Scientist: The starting design is a 91-residue minibinder, and its target is a dehydratase, possibly just one domain of it.

Target: MTIVEKYWDDAREGDTCTSPNYVVTKERILAYADLTGDHTPVHVDEEYANASHFGCLVAHGLFGLSIADGLKTQSDYRFLPGMSLGWTWDFLLPIKVGDVLHVKFRVGSMRASKSRPDWGIVVLPSELINQDGQVVQRGEHRLMVPRRPEAL

Starting design: MTREEIRAQLEVQARAMGYEDADEELEILRELMEPEIYERLLETDDLLQVAYQAQMIHAMRAPRKPTRAEARESLRIAVAAYVRSGRGRNR

Folding the sequences together gives this model.
């Protein structure tokens, strides 16, 4: 599938996108634990997690953010390579083994960069949503995106 | 999320932590914070964030359902962090 990546000037406030699905498996949670070194028992020890009030393994909070960011790269709405300036991100509900996640995001505010006039800033409100339609995590992704040369 | 969706999820989380219902957890939250912050909490999904943090605080300490005292302490810690962050002043 060929996607035409967007300059800042090609986006409009209110544009929306829904990503593909991501299946949360035990193996993926364990791989994240190994990658990051966070082996807190509720994330990696099934006996511990099954006994907990969750009743199952749950993912690290930042697993969710990492997956949300990755899912955006698999979406039909993408910008030309630029700079990720950062995220604000809130955790609302646990992510459990067996969950099927997707991201919904939209173009929120946009402004031209004063210090880098060939770049624009865009804020992308984003929600990570499970199979039941519940928002499990939410926040905003801030990007610096190239502007079209002819718009300068 | 709608207020209805937030309340429904809080009900599930409250019972998981050993409260009788969401009203019991809300009463404890009201005791733990300034009235203006509590009222703003009720109007936003920050409520779910605080409840989520309390659940994680307990789960990181013990592989079992909390007692009432443990649930209250986990909630107190989550509330203290929330208040210190300043999020309730501007949300």
């Amino acid at each position: 599938m060929t996607i035409v990546e967007k300059y800042w000037d090609d986006a409009r406030e209110g544009d929306t996108c829904t990503s593909p699905n991501y299946v949360v498996t035990k193996e993926r949670i364990l791989a994240y634990a190994d990658l990051t070194g966070d082996h807190t028992p509720v994330h990696v020890d099934e006996e511990y997690a099954n006994a907990s009030h969750f009743g199952c393994l749950v993912a690290h909070g930042l697993f969710g953010l990492s997956i949300a960011d990755g899912l955006k790269t698999q979406s039909d709405y993408r910008f030309l390579p630029g700079m990720s300036l950062g995220w604000t991100w809130d955790f609302l509900l646990p992510i459990k083994v067996g969950d099927v996640l997707h991201v919904k995001f939209r173009v929120g505010s946009m402004r031209a960069s004063k210090s880098r006039p060939d770049w624009g800033i865009v804020v992308l409100p984003s929600e990570l949503i499970n199979q039941d339609g519940q928002v499990v995590q939410r926040g905003e992704h801030r990007l610096m995106v190239p502007r079209r040369p002819e718009a300068l | 999320m709608t207020r209805e969706e937030i309340r429904a999820q809080l009900e599930v989380q409250a019972r998981a932590m050993g409260y009788e219902d969401a009203d019991e957890e809300l009463e404890i939250l009201r005791e733990l914070m300034e009235p203006e912050i509590y009222e703003r909490l009720l109007e936003t999904d920050d409520l779910l964030q605080v409840a989520y943090q309390a659940q994680m605080i307990h789960a990181m300490r013990a592989p079992r359902k909390p007692t009432r005292a443990e649930a209250r302490e986990s909630l107190r810690i989550a509330v203290a962090a929330y208040v210190r962050s300043g999020r309730g002043r501007n949300r």

How does the binder sit?

Colleague: Every structure and outcome we discuss is a computational prediction, with nothing measured. The binder's helix 4 makes most of the contacts. Its Tyr52 lies against the target's Phe91, Leu92, Leu93 and Pro94, while its Met56 and Ala59 meet the target's Phe54. Helix 1 reaches the target's Leu93 and His53, and the loop after helix 4 runs past the target's Tyr48 and His53. Salt bridges join binder Asp45 to target Arg138 and binder Arg87 to target Asp90.

Scientist: Each step changes the binder and is compared with the current lead, for now the starting design. What does Arg61Trp+Lys65Glu do?

Colleague: It is predicted to diminish binding, so it is set aside. Position 61, on helix 4, only grazes the target's Tyr48 with either side chain, and loop position 65 still rests against the target's His53. Both positive charges disappear, but the contacts don't explain the loss.

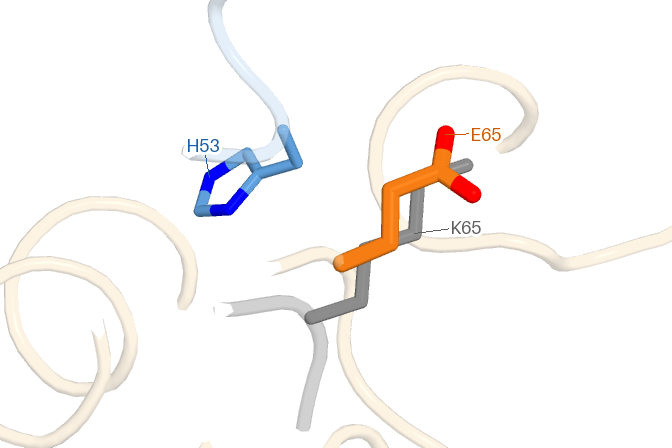
Lys65Glu beside the target's His53, with the old side chain gray, the new one orange and target residues blue. In every panel, a dashed line is a polar contact in that particular model; some don't hold up in repeat predictions, and the text doesn't count them.

Scientist: What about Ala16Pro+Tyr52Phe+Gln55Ser?

Colleague: The modelled interaction gets stronger, and this becomes the current lead. On helix 1, Pro16 sits against the target's His53, which alanine hardly reached. Phe52 keeps tyrosine's contacts without the hydroxyl. Ser55, on helix 4, gives up glutamine's contact with the target's Phe54, but keeps the backbone hydrogen bond to His53 and adds a side-chain one. A closer fit around that histidine may help, though the three substitutions can't be separated.

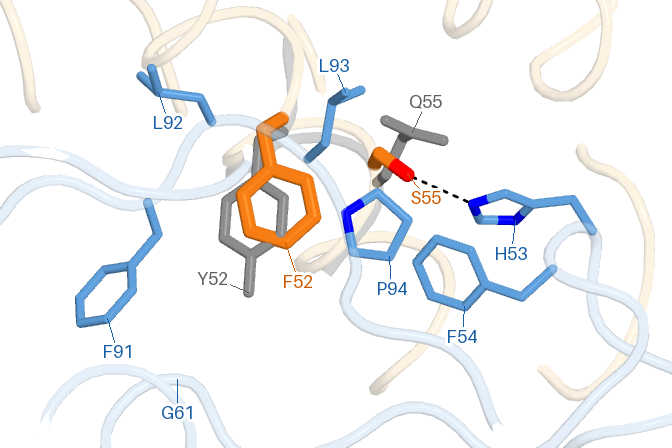
Tyr52Phe and Gln55Ser with the target's His53, Phe54 and Phe91 to Pro94.

Scientist: And Phe52Tyr+Lys65Pro+Arg87Phe?

Colleague: Predicted binding is about the same, so the lead stays. Either ring at 52 covers the same target residues. Pro65 leans on the target's His53, which lysine only brushes in this lead, while Phe87 loses the salt bridge to the target's Asp90. These effects may be small or may cancel.

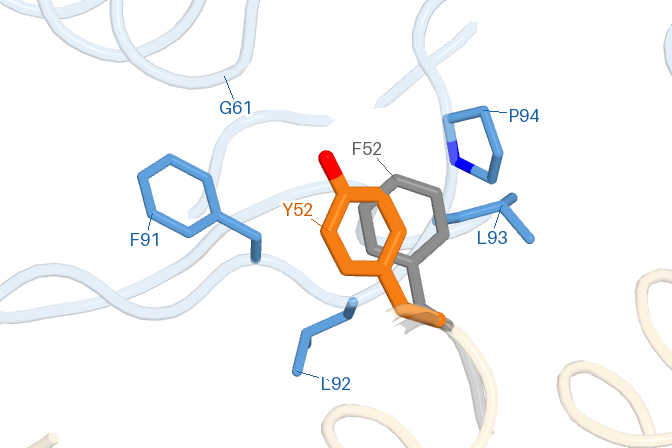
Phe52Tyr against the target's Phe91 to Pro94.

Scientist: How does Leu48Met+Met56Arg+Arg87Gln fare?

Colleague: It is expected to be a far weaker binder, with no reliable placement on the target. In the lead, Leu48 on helix 4 touches the target's Leu92, Met56 touches its Phe54, and Arg87 pairs with its Asp90. Putting a charge into the nonpolar contact at 56 could be costly, and glutamine can't form a salt bridge.

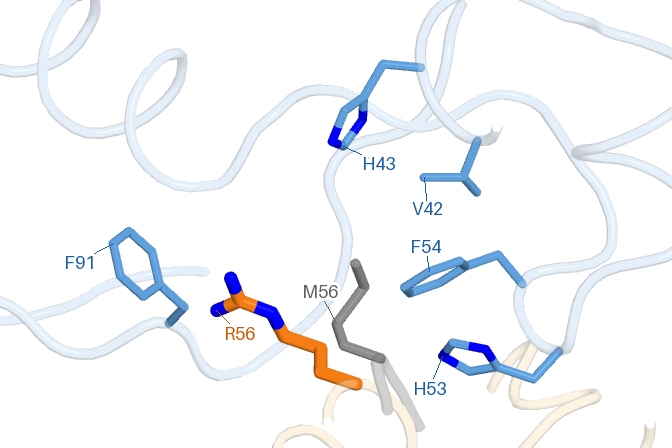
Met56Arg near the target's Val42, His43, His53, Phe54 and Phe91.

Scientist: What happens with Asp45Glu+Ser55Tyr?

Colleague: A large predicted loss, and again the binder's position is uncertain. Glutamate keeps the charge that pairs with the target's Arg138. Tyrosine is much bulkier than the serine bonded to the target's His53, so I suspect crowding there.

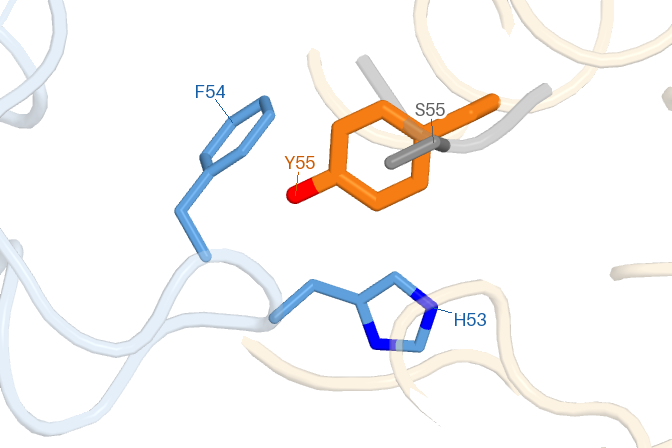
Ser55Tyr by the target's His53 and Phe54.

Scientist: And Leu48Met+Phe52Lys+Pro66Glu?

Colleague: That is expected to reduce affinity sharply, and no dependable complex emerges. Lysine replaces the ring covering the target's Phe91 to Pro94, a largely nonpolar patch that should suit a charge poorly. Binder positions 48 and 66, which touch the target's Leu92 and His53 respectively, may contribute too.

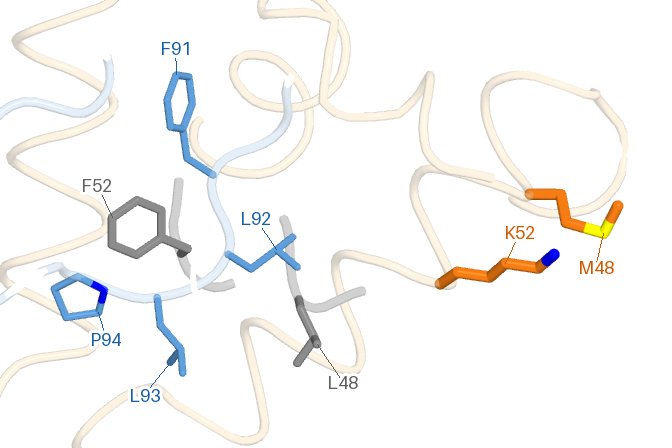
Phe52Lys and Leu48Met by the target's Phe91 to Pro94, with the variant laid onto the earlier design's pose.

Scientist: What comes of Met17Ser+Ala62Ser?

Colleague: The modelled interaction gets much weaker. Met17, on helix 1, lies against the target's His53, but the short serine scarcely reaches it. The binder's Pro16 loses that contact too, although its Ser55 moves in closer. Loop position 62 keeps its backbone hydrogen bond to the target's Tyr48, so poorer cover of His53 is the likelier cause.

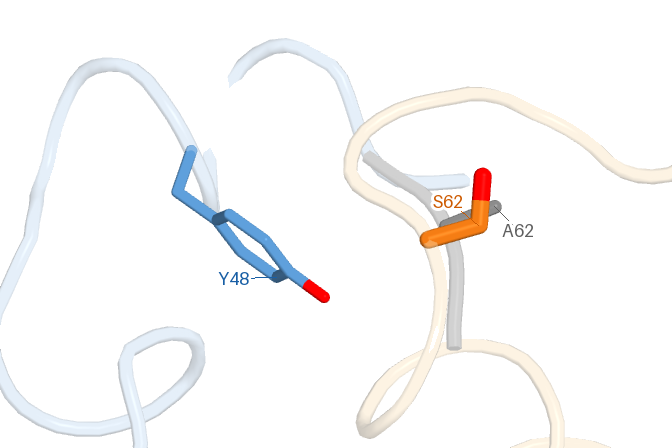
Ala62Ser next to the target's Tyr48.

Scientist: How about Gln9Trp+Arg64Asn?

Colleague: It is predicted to diminish binding greatly. On helix 1, Gln9 touches the target's Leu93 and hydrogen-bonds to the backbone of its Val135. Tryptophan keeps Leu93 and reaches the target's Gln134, but drops that bond, which may matter. Loop position 64 goes from skimming the target's Ala51, Ser52 and His53 to skimming only Ala51. A new backbone hydrogen bond between binder Pro63 and target Ser52 evidently doesn't compensate.

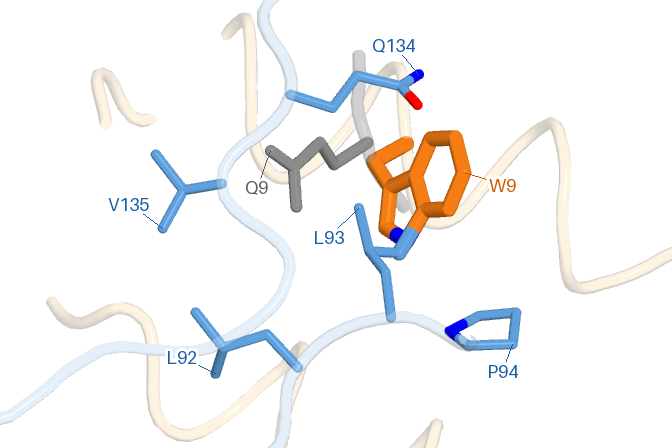
Gln9Trp among the target's Leu92, Leu93, Pro94, Gln134 and Val135.

Scientist: What does Asp45Glu+Phe52Ser give?

Colleague: A predicted loss. Glu45 preserves the salt bridge to the target's Arg138, but the binder's Ser52 reaches only Leu92 of the patch that phenylalanine covered. The binder's Asp46 also comes near the target's Asp90, a like charge. The missing ring is the most plausible cause.

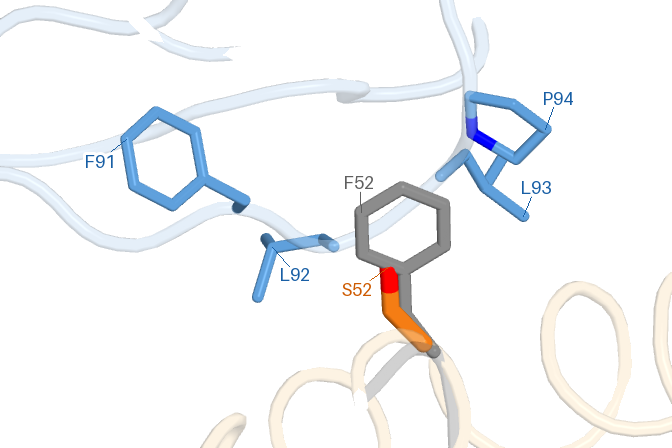
Phe52Ser facing the target's Phe91 to Pro94.

Scientist: And Pro16Ala+Ala62Leu?

Colleague: Expected affinity is essentially unchanged, and the lead stays. Ala16 draws back from the target's His53, while Leu62 keeps the bond to its Tyr48, which needs only the binder's backbone. The binder's Gln9 and Gln13 lose their hydrogen bonds to the target's backbone, and Gln13 leaves the target's Leu93. So those contacts aren't always required, which tempers my reading of Gln9Trp.

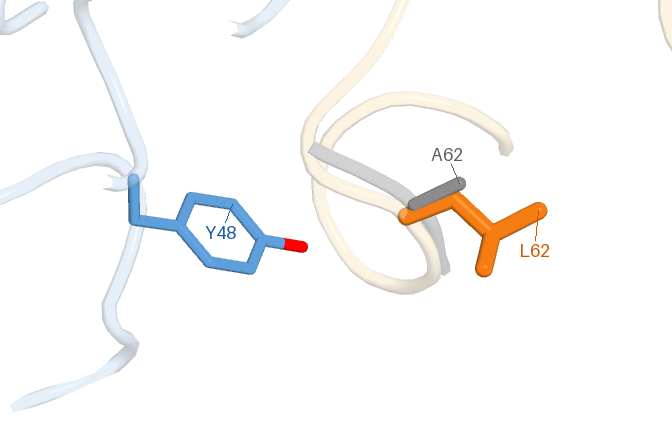
Ala62Leu beside the target's Tyr48.

Scientist: What about Pro16Ala+Phe52Tyr+Arg87Phe?

Colleague: This is expected to be a weaker binder. Tyr52 keeps the ring contacts, but Ala16 hardly meets the target's His53, and Phe87 gives up the salt bridge to its Asp90. Each substitution has appeared in a neutral combination, so small costs may be adding up here.

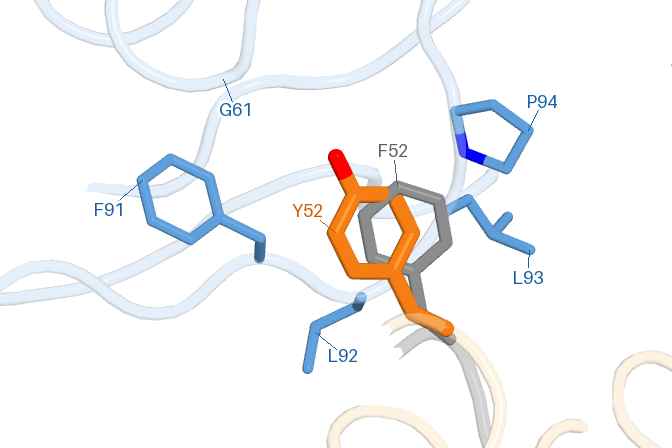
Phe52Tyr alongside the target's Phe91 to Pro94.

Scientist: How does Gln13Pro+Ser55Asp do?

Colleague: The predicted loss is large, with no trustworthy binding position. In the lead, Gln13 hydrogen-bonds to the backbone of the target's Leu92 and touches its Leu93. Proline can't donate that bond and may distort helix 1. Aspartate also brings a charge to the close contact with the target's His53.

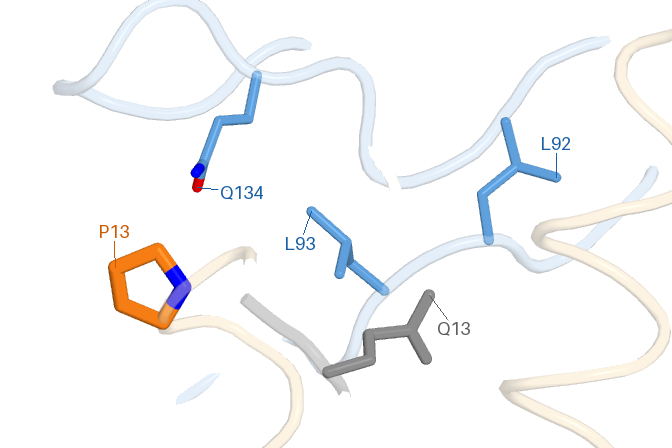
Gln13Pro near the target's Leu92, Leu93 and Gln134, with the variant laid onto the earlier design's pose.

Scientist: And Gln13Val+Pro16Ser+Phe52Ile?

Colleague: The modelled interaction gets far weaker, and the binder finds no settled position. Valine lacks the amide that bonds to the target's Leu92, and serine replaces the proline against its His53. Isoleucine is nonpolar, but its branched shape may cover the target's Phe91 to Pro94 less well than a flat ring.

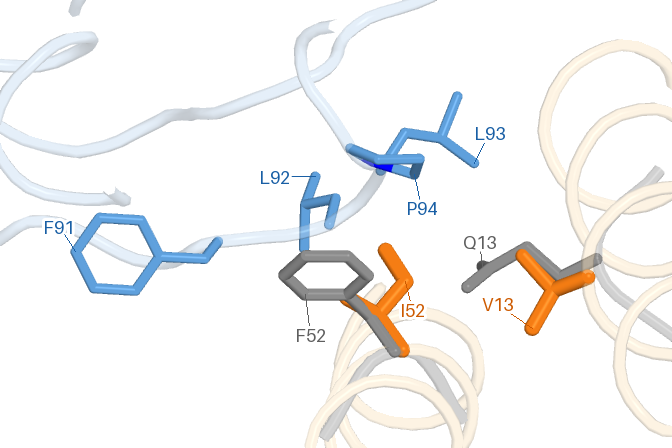
Phe52Ile and Gln13Val by the target's Phe91 to Pro94, with the variant laid onto the earlier design's pose.

Scientist: What does Phe52Met+Arg64Gln do?

Colleague: It is expected to reduce affinity substantially, again without a reliable complex. Arg64 only skims the target, so losing the ring against the target's Phe91 to Pro94 seems the likelier cause. Still, both variants that replace Arg64 fare badly, so I can't rule it out.

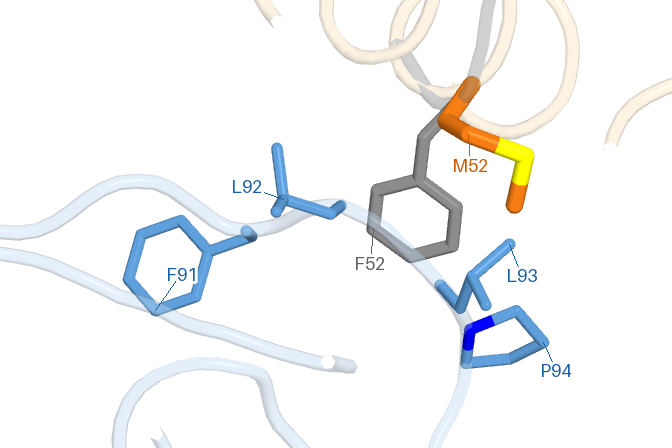
Phe52Met at the target's Phe91 to Pro94.

Scientist: How about Met56Ile+Arg87Glu?

Colleague: That is predicted to diminish binding. Ile56 still meets the target's Phe54, while Glu87 loses the salt bridge and has no lasting target contact. A negative charge should be unwelcome near the target's Asp90, though isoleucine's shape could also matter.

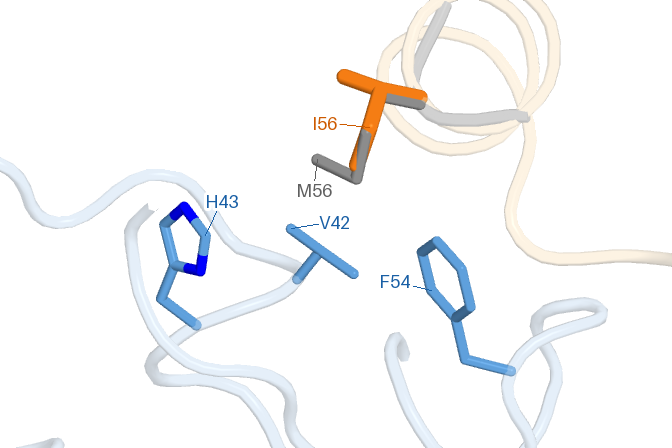
Met56Ile near the target's Val42, His43 and Phe54.

Scientist: And Ser55Asn+Ala62Met+Pro63Thr?

Colleague: A much weaker binder is expected, and its placement is unclear. Asparagine may disturb serine's hydrogen bonding to the target's His53. Threonine replaces a proline that rests on the target's Tyr48 and probably stiffens the binder's loop. Methionine is less suspect, since leucine seems tolerated at 62.

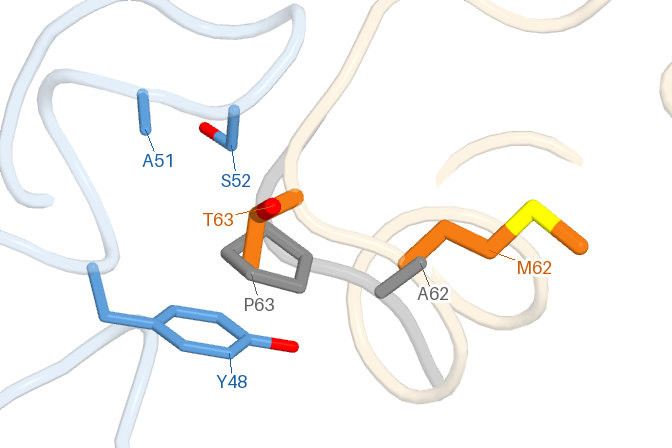
Pro63Thr and Ala62Met by the target's Tyr48, Ala51 and Ser52.

Scientist: What comes of Asp45Ser+Met60Val?

Colleague: It is predicted to boost binding and becomes the current lead. Both positions are on helix 4. Ser45 trades the salt bridge with the target's Arg138 for a hydrogen bond and now touches its Leu92. Val60 loses methionine's contact with the target's Thr40 but keeps the backbone bond to its Tyr48. Binder Asp46 sits near target Asp90, so shedding the neighbouring negative charge may help, though neither substitution appears alone.

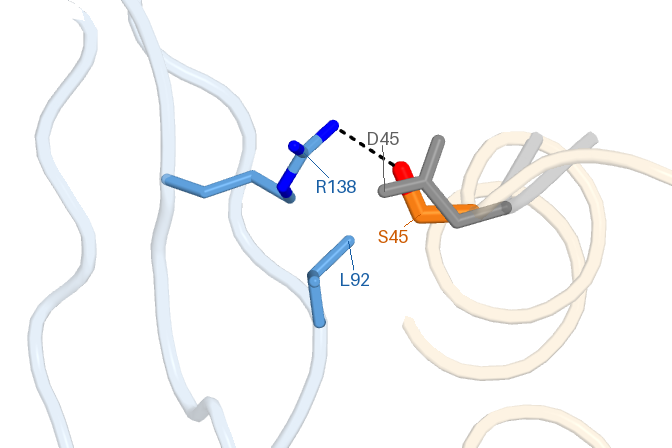
Asp45Ser with the target's Leu92 and Arg138.

Scientist: And Gln49Arg+Gly88Tyr?

Colleague: That is expected to enhance affinity, and it takes over as the lead. Gln49, on helix 4, already touches the target's Asp90, and arginine adds a salt bridge to it. The binder's Met1 also settles against the target's Arg138. Loop position 88 has no persistent target contact before or after, so the new charge pair is the likeliest explanation, though an indirect effect of tyrosine is possible.

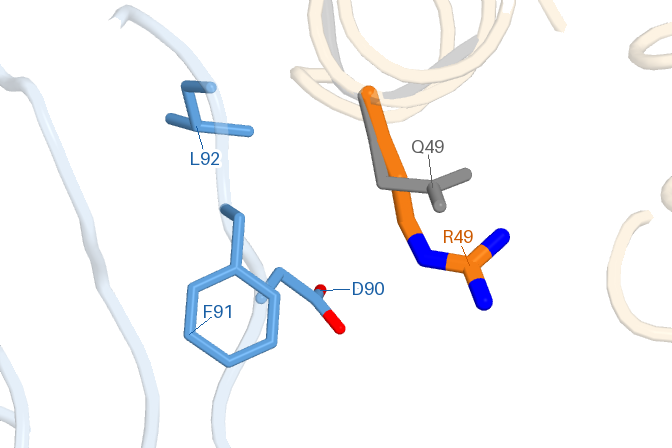
Gln49Arg with the target's Asp90, Phe91 and Leu92.

Scientist: Which design is best overall?

Colleague: That one, carrying Ala16Pro+Asp45Ser+Gln49Arg+Tyr52Phe+Gln55Ser+Met60Val+Gly88Tyr. It is expected to be a far stronger binder than the start, and its interface is predicted with confidence.

Final design: MTREEIRAQLEVQARPMGYEDADEELEILRELMEPEIYERLLETSDLLRVAFQASMIHAVRAPRKPTRAEARESLRIAVAAYVRSGRYRNR

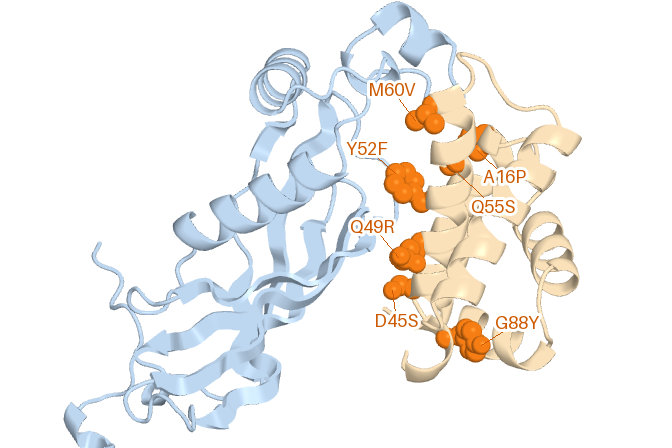
The whole final complex, with the target pale blue, the binder pale orange and side chains that differ from the start as orange spheres.

Scientist: So what does this target want from a binder?

Colleague: The predictions favor an aromatic ring, phenylalanine or tyrosine, at binder position 52 over the target's Phe91 to Pro94. Around it they favor nonpolar Leu48 against the target's Leu92 and Met56 against its Phe54. The target's His53 suits a small hydrogen-bonding serine at 55, with Met17 alongside. Its Tyr48 is held by binder backbone at 59, 60 and 62, and by Pro63. Its Asp90 suits arginines at 49 and 87, and its Arg138 accepts a neutral serine at 45. Binder glutamines at 9 and 13 supply hydrogen bonds to the target's backbone.

The predictions argue against losing the ring at 52, putting a charge at 52 or 56, bulk or a negative charge at 55, shortening Met17, proline at 13 and an acid at 87. Because the substitutions come in combinations, each of these preferences remains an inference.